The target was the phosphocarrier protein HPr from Desulfovibrionales: MTFDNQTPGAESGKTESRQVVVANEHGLHARPAGKLAQKAQAFQADILIVHDEQVVDAKSILDVLTLAAGPGEVLEIRATGSDAAEAADVLEALFKNNFEE

The starting design was an 88-residue minibinder: MSERELIRRGKIIFRNKIKENPNDPERAVAEFKEELVRDGASLSERFRIAYSIHMQLKEIVEEVGDPETKEFARFLKGLVDELERELQ

Modelled complex:
């Protein structure tokens, strides 16, 4: 039973959560979405972005692009895994710097 | 409804169809077209939604070369072309 699935999720019990604001004028369009996904892919943690009823994989470019978050909207970054704190810090910094990198 | 809200609504529909058809971009786009109609989007609105999303996918393909995005962009372009012809 617990077996054909992880009883807990991967790296369960250790989740970092950050709230971030989409400050750039056009929201999470193509360029910011690509940068976000590429940065997220550098980490082993499972990383989700939560907005309203939408939950997307931060490592998936298509998921992030279609999240459709607009300017001024608040998102939650939810990272779970051994490098979750670092992942959350890096992604939070992207939002604070309006994806200028 | 503002243009930003129109595109946002379309993107949510598009993502849902991608999730429902993760390995079938052609079906995902076909179902996206049908759901836009069910959602009540006019021909002009459907064109603007599809065009905007396609341009963003195209930009990602050009910057990153993501193969999955490329396939979705290809079929979405077909829908854009279809809608453009209908607007004439």
């Amino acid at each position: 039973m617990t077996f054909d699935n992880q009883t807990p999720g991967a790296e369960s019990g250790k989740t970092e959560s950050r709230q971030v604001v989409v400050a750039n004028e056009h929201g999470l369009h193509a360029r910011p979405a690509g940068k976000l996904a590429q940065k997220a892919q550098a980490f082993q943690a499972d990383i989700l972005i939560v907005h309203d009823e939408q939950v997307v994989d931060a490592k998936s470019i298509l998921d992030v692009l279609t999240l459709a978050a607009g300017p001024g909207e608040v998102l939650e970054i939810r990272a779970t895994g051994s490098d979750a704190a670092e992942a959350a810090d890096v992604l939070e910094a992207l939002f604070k710097n309006n994806f200028e990198e | 409804m503002s243009e930003r809200e129109l595109i946002r609504r379309g993107k949510i529909i598009f993502r849902n169809k991608i999730k429902e058809n993760p390995n079938d971009p052609e079906r995902a786009v076909a179902e996206f077209k049908e759901e836009l109609v069910r959602d009540g989007a006019s021909l002009s609105e459907r064109f603007r939604i599809a065009y905007s999303i396609h341009m963003q996918l195209k930009e990602i393909v050009e910057e990153v070369g993501d193969p999955e995005t490329k396939e979705f962009a290809r079929f979405l372009k077909g829908l854009v072309d279809e809608l453009e012809r209908e607007l004439q």

The site was largely helical. Binder helix 1 lay against HPr Q54, D63, T66 and A68, while helix 3, the following loop and helix 4 covered HPr A30, R31 and the hydrophobic I61, L62 and L65. All structures and outcomes here are model predictions, untested by experiment.

Round 1 tried R15E in helix 1, where the arginine hydrogen-bonded to HPr Q54 and touched V56 and T66. The predicted loss against the start was large. No reliable pose emerged, but the glutamate may have been repelled by nearby HPr D63.

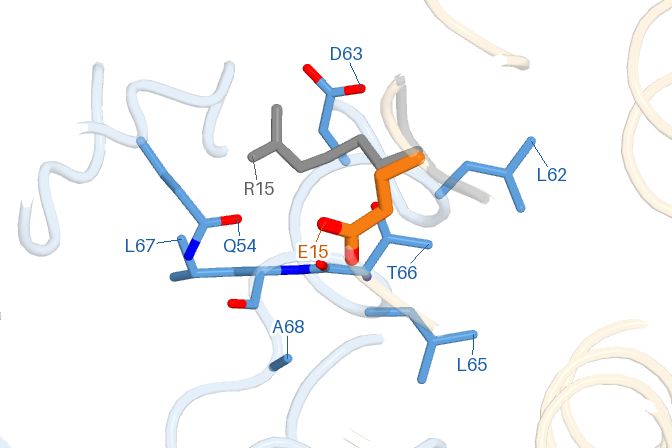
R15E laid onto the earlier pose, with the old side chain gray, the new one orange and HPr residues, including Q54, D63 and T66, blue. Only one of the repeated predictions is pictured each time, with dashes for its possible hydrogen bonds; the text goes by what most predictions agree on, which may be fewer bonds.

Round 2 made V64S in helix 3, replacing a valine that rested against HPr I61. The calculation was essentially indifferent, and valine stayed. Serine only grazed that isoleucine, suggesting that the contact contributed little in this design.

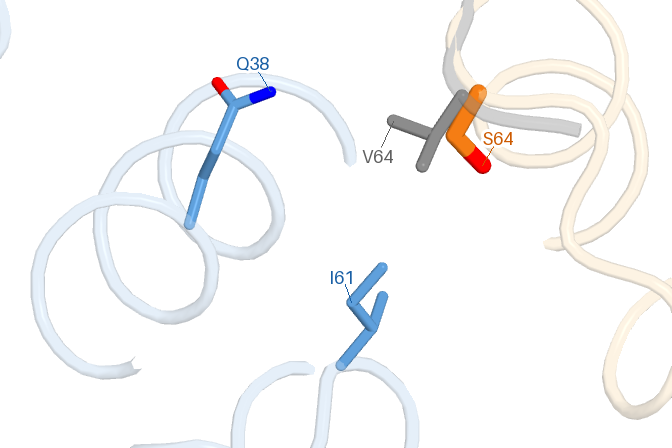
V64S beside HPr Q38 and I61.

In round 3, R15K replaced the arginine that reached HPr Q54, V56 and T66. The swap was computed to be unfavorable. Lysine kept the HPr T66 contact and formed a salt bridge with D63, but lost Q54 and V56. Positive charge alone apparently could not replace arginine's reach and hydrogen bonding.

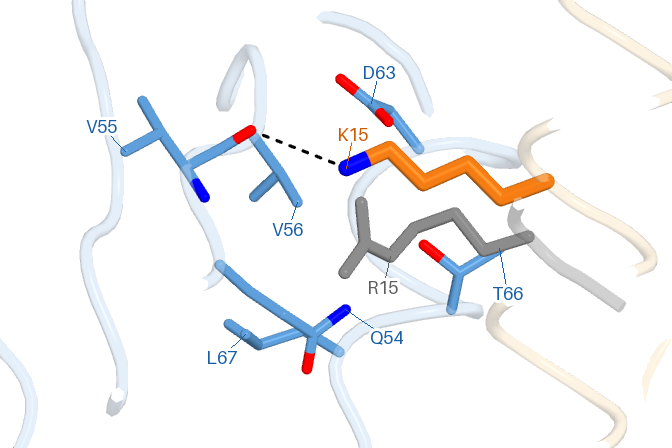
R15K with HPr Q54, V56, D63 and T66.

Round 4 introduced D66F in the loop after helix 3, where aspartate touched HPr I61. This brought a predicted gain and became the running best. Phenylalanine kept that contact and added HPr G34, A37 and Q38, probably covering a surface better suited to a ring than a charge. Binder K11 and R15 also gained hydrogen bonds.

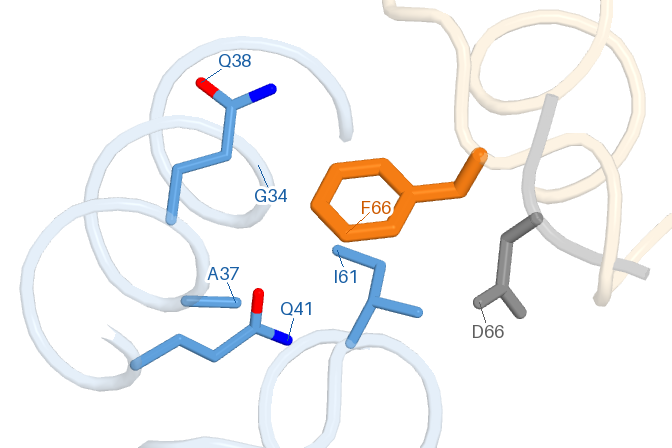
D66F with HPr G34, A37, Q38 and I61.

Round 5 tested R8K in helix 1, whose arginine now hydrogen-bonded to the HPr D52 backbone and touched Q54 and A68. The calculation favored it, making R8K+D66F the running best. Lysine stayed against HPr A68 and formed a salt bridge with D52, perhaps because the shorter chain placed its charge better.

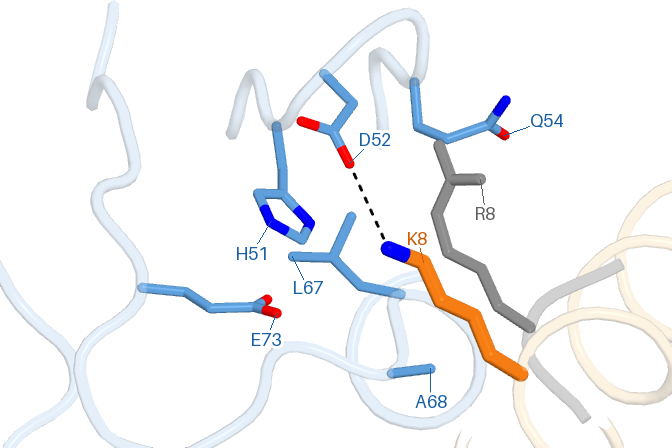
R8K near HPr D52, Q54 and A68.

Round 6 made K11Q in helix 1. The lysine donated a hydrogen bond to the HPr L65 backbone and lay along T66 and A68. The predicted effect was strongly negative. Glutamine only brushed these residues, possibly because it offered less hydrocarbon surface than lysine.

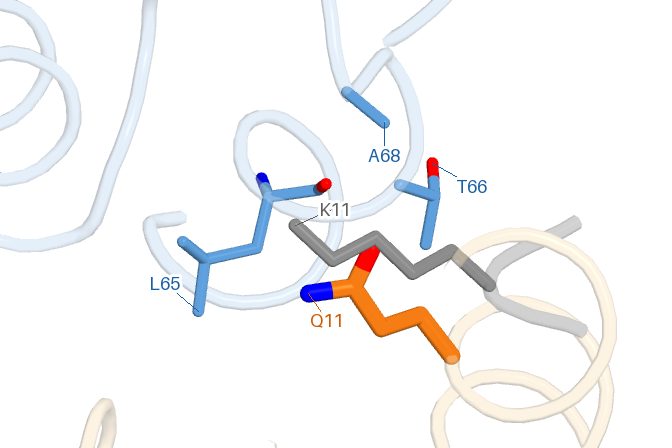
K11Q with HPr L65, T66 and A68.

In round 7, I18L altered a helix 1 contact with HPr L62. It was heavily disfavored by the calculation. The variant could not be placed reliably, so contacts offered no explanation, although isoleucine's branching may have mattered for the fit.

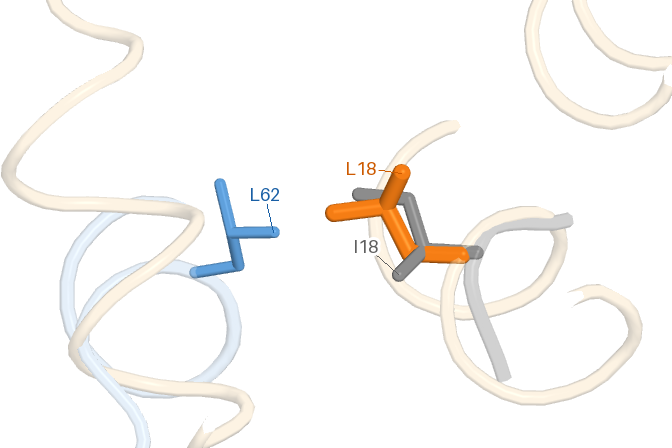
I18L laid onto the earlier pose, beside HPr L62.

Round 8 tried Q56V in helix 3, where glutamine leaned on HPr L65. A large predicted loss followed. With no dependable pose, the cause remained uncertain; valine is shorter and less suited to helices, and either could have contributed.

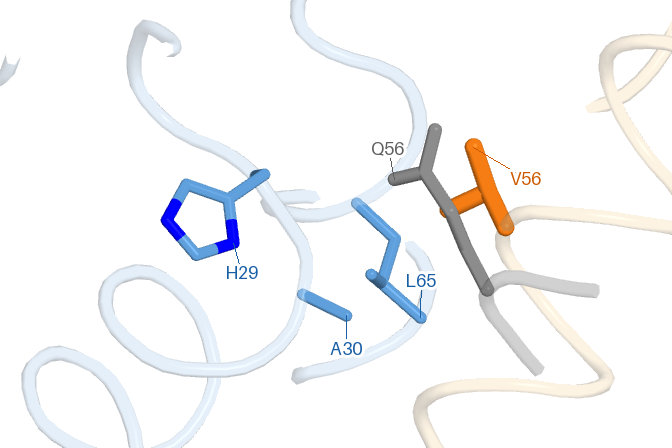
Q56V with HPr H29, A30 and L65.

Round 9 made K8L, replacing the lysine that paired with HPr D52 and touched A68. This was computed to be highly unfavorable. Leucine retained only the alanine contact, and binder K11, I12 and R15 each lost contacts. This acidic edge of HPr seemed to prefer the charged, hydrogen-bonding tip that lysine and arginine share.

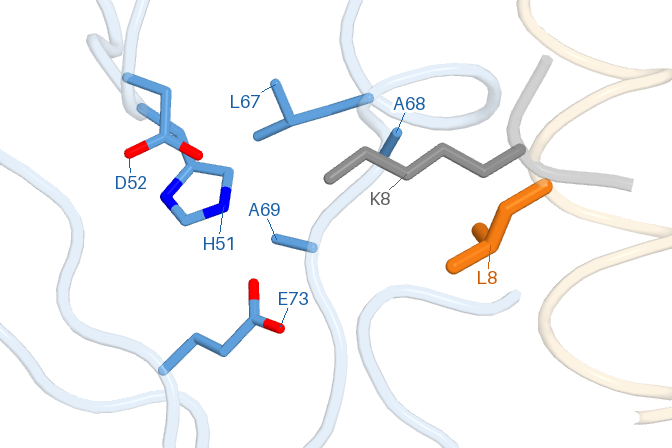
K8L near HPr D52, A68 and E73.

Round 10 placed I12R at a helix 1 position touching HPr Q54. The predicted effect was neutral, and the swap was not kept. Arginine met the same glutamine, suggesting a tolerant position, while binder K8 gained a salt bridge with HPr E73.

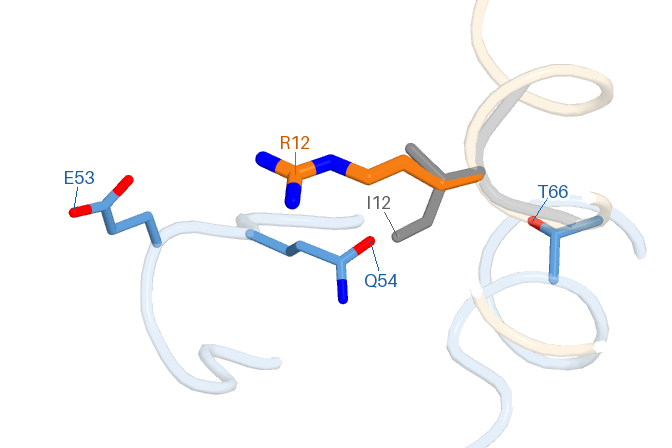
I12R with HPr E53, Q54 and T66.

In round 11, F14S removed a helix 1 ring that only skimmed HPr T66. The calculation strongly disfavored it. Serine made no lasting target contact, and binder R15 lost HPr Q54 and V56. The ring may have supported the binder's fold or the placement of helix 1.

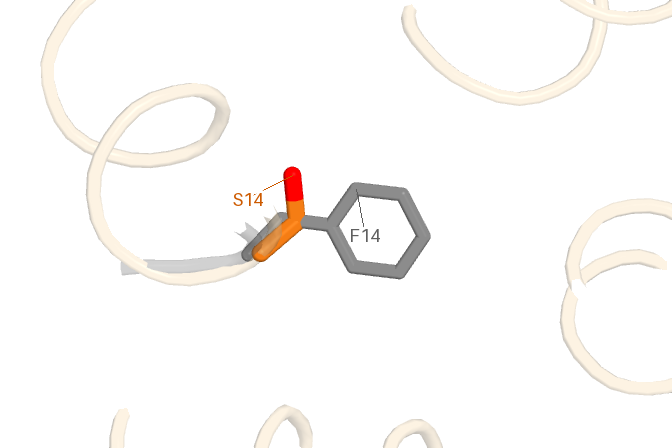
F14S with the old binder laid onto the new pose and no HPr residue near enough to draw.

Round 12 tested E68Q in helix 4, where glutamate had marginal contact with HPr I61. The predicted effect was negative. Glutamine had no stable partner on the target, and the contacts did not explain the loss.

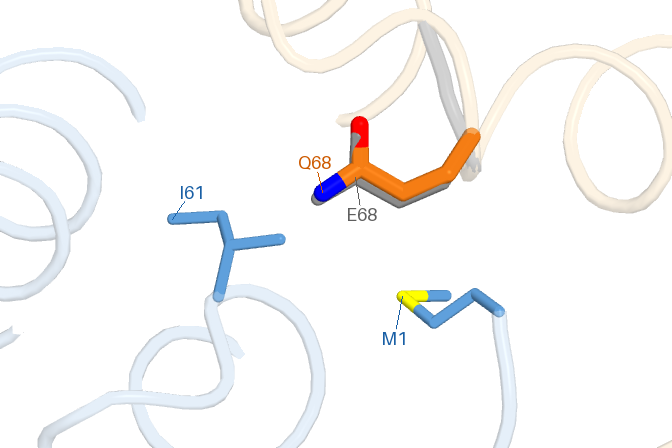
E68Q with HPr M1 and I61.

Round 13 made E59I in helix 3, replacing a glutamate that touched HPr A30 and formed a salt bridge with R31. It was computed to be about even, so glutamate stayed. Isoleucine contacted both residues, perhaps trading charge pairing for comparable nonpolar contact.

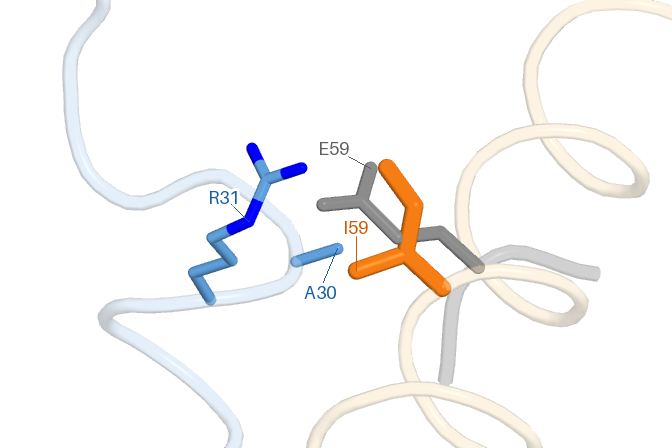
E59I beside HPr A30 and R31.

Round 14 tried K11L, replacing the lysine that bonded to the HPr L65 backbone and touched T66 and A68. The predicted gain was large, and R8K+K11L+D66F became the running best. Leucine nestled against HPr L65 and T66, while binder K8 exchanged its salt bridge with HPr D52 for a hydrogen bond to Q54. Together with K11Q, this suggested that nonpolar contact mattered more at position 11 than hydrogen bonding.

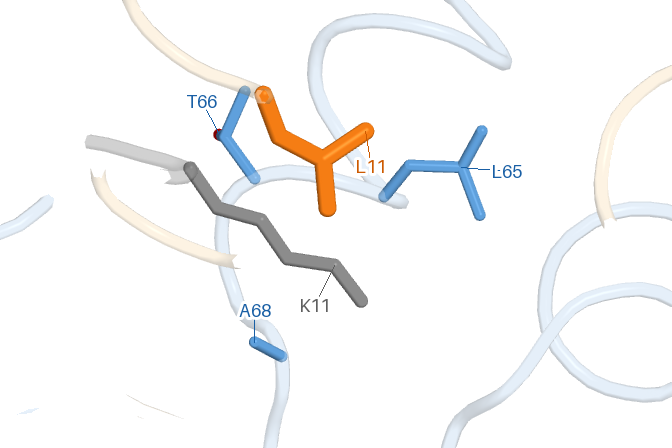
K11L with HPr L65, T66 and A68.

Round 15 introduced V64M. By then the valine sat against HPr R31, G34, K35 and Q38, its backbone hydrogen-bonded to that glutamine. The swap gave a predicted loss. Methionine kept those contacts, but binder E63 lost its packing against HPr R31, hinting that the longer chain crowded its neighbor.

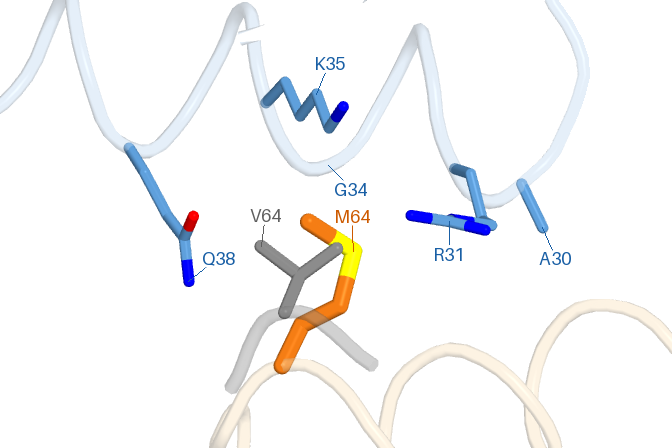
V64M among HPr R31, G34, K35 and Q38.

Round 16 made A41F in a binder loop with no persistent target contact. The calculation showed no clear preference, and alanine stayed. Phenylalanine did not engage HPr either, presumably because it lay too far away.

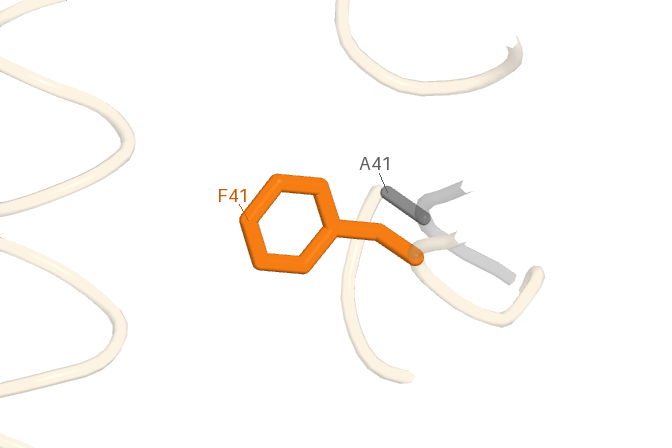
A41F, with no HPr residue near enough to draw.

The best design overall was R8K+K11L+D66F, a large predicted gain over the start with a confidently modelled interface: MSERELIKRGLIIFRNKIKENPNDPERAVAEFKEELVRDGASLSERFRIAYSIHMQLKEIVEEVGFPETKEFARFLKGLVDELERELQ

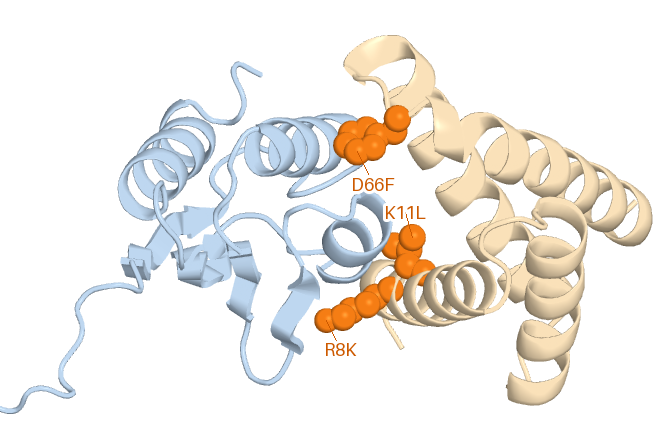
The final complex, with HPr pale blue, the binder pale orange and the side chains changed by R8K+K11L+D66F as orange spheres.

For this target, the predictions favored hydrophobic side chains at two binder positions: leucine at 11 against HPr L65 and T66, and phenylalanine at 66 against HPr G34, A37, Q38 and I61. They also favored particular basic residues: lysine at 8 near HPr D52 and Q54, and arginine at 15, which ended up paired with HPr D63. Binder F14 and I18, both finally against HPr L62, were worth retaining, as were binder Q56 and E68. Binder I60 and E63 contributed contacts but were never varied, while positions 12, 41 and 59 each tolerated the swap tried.

The calculations argued against an acid at binder position 15, leucine at 8, glutamine at 11 and the longer methionine at 64. They also called for caution with conservative swaps, since R15K, I18L and E68Q all gave predicted losses.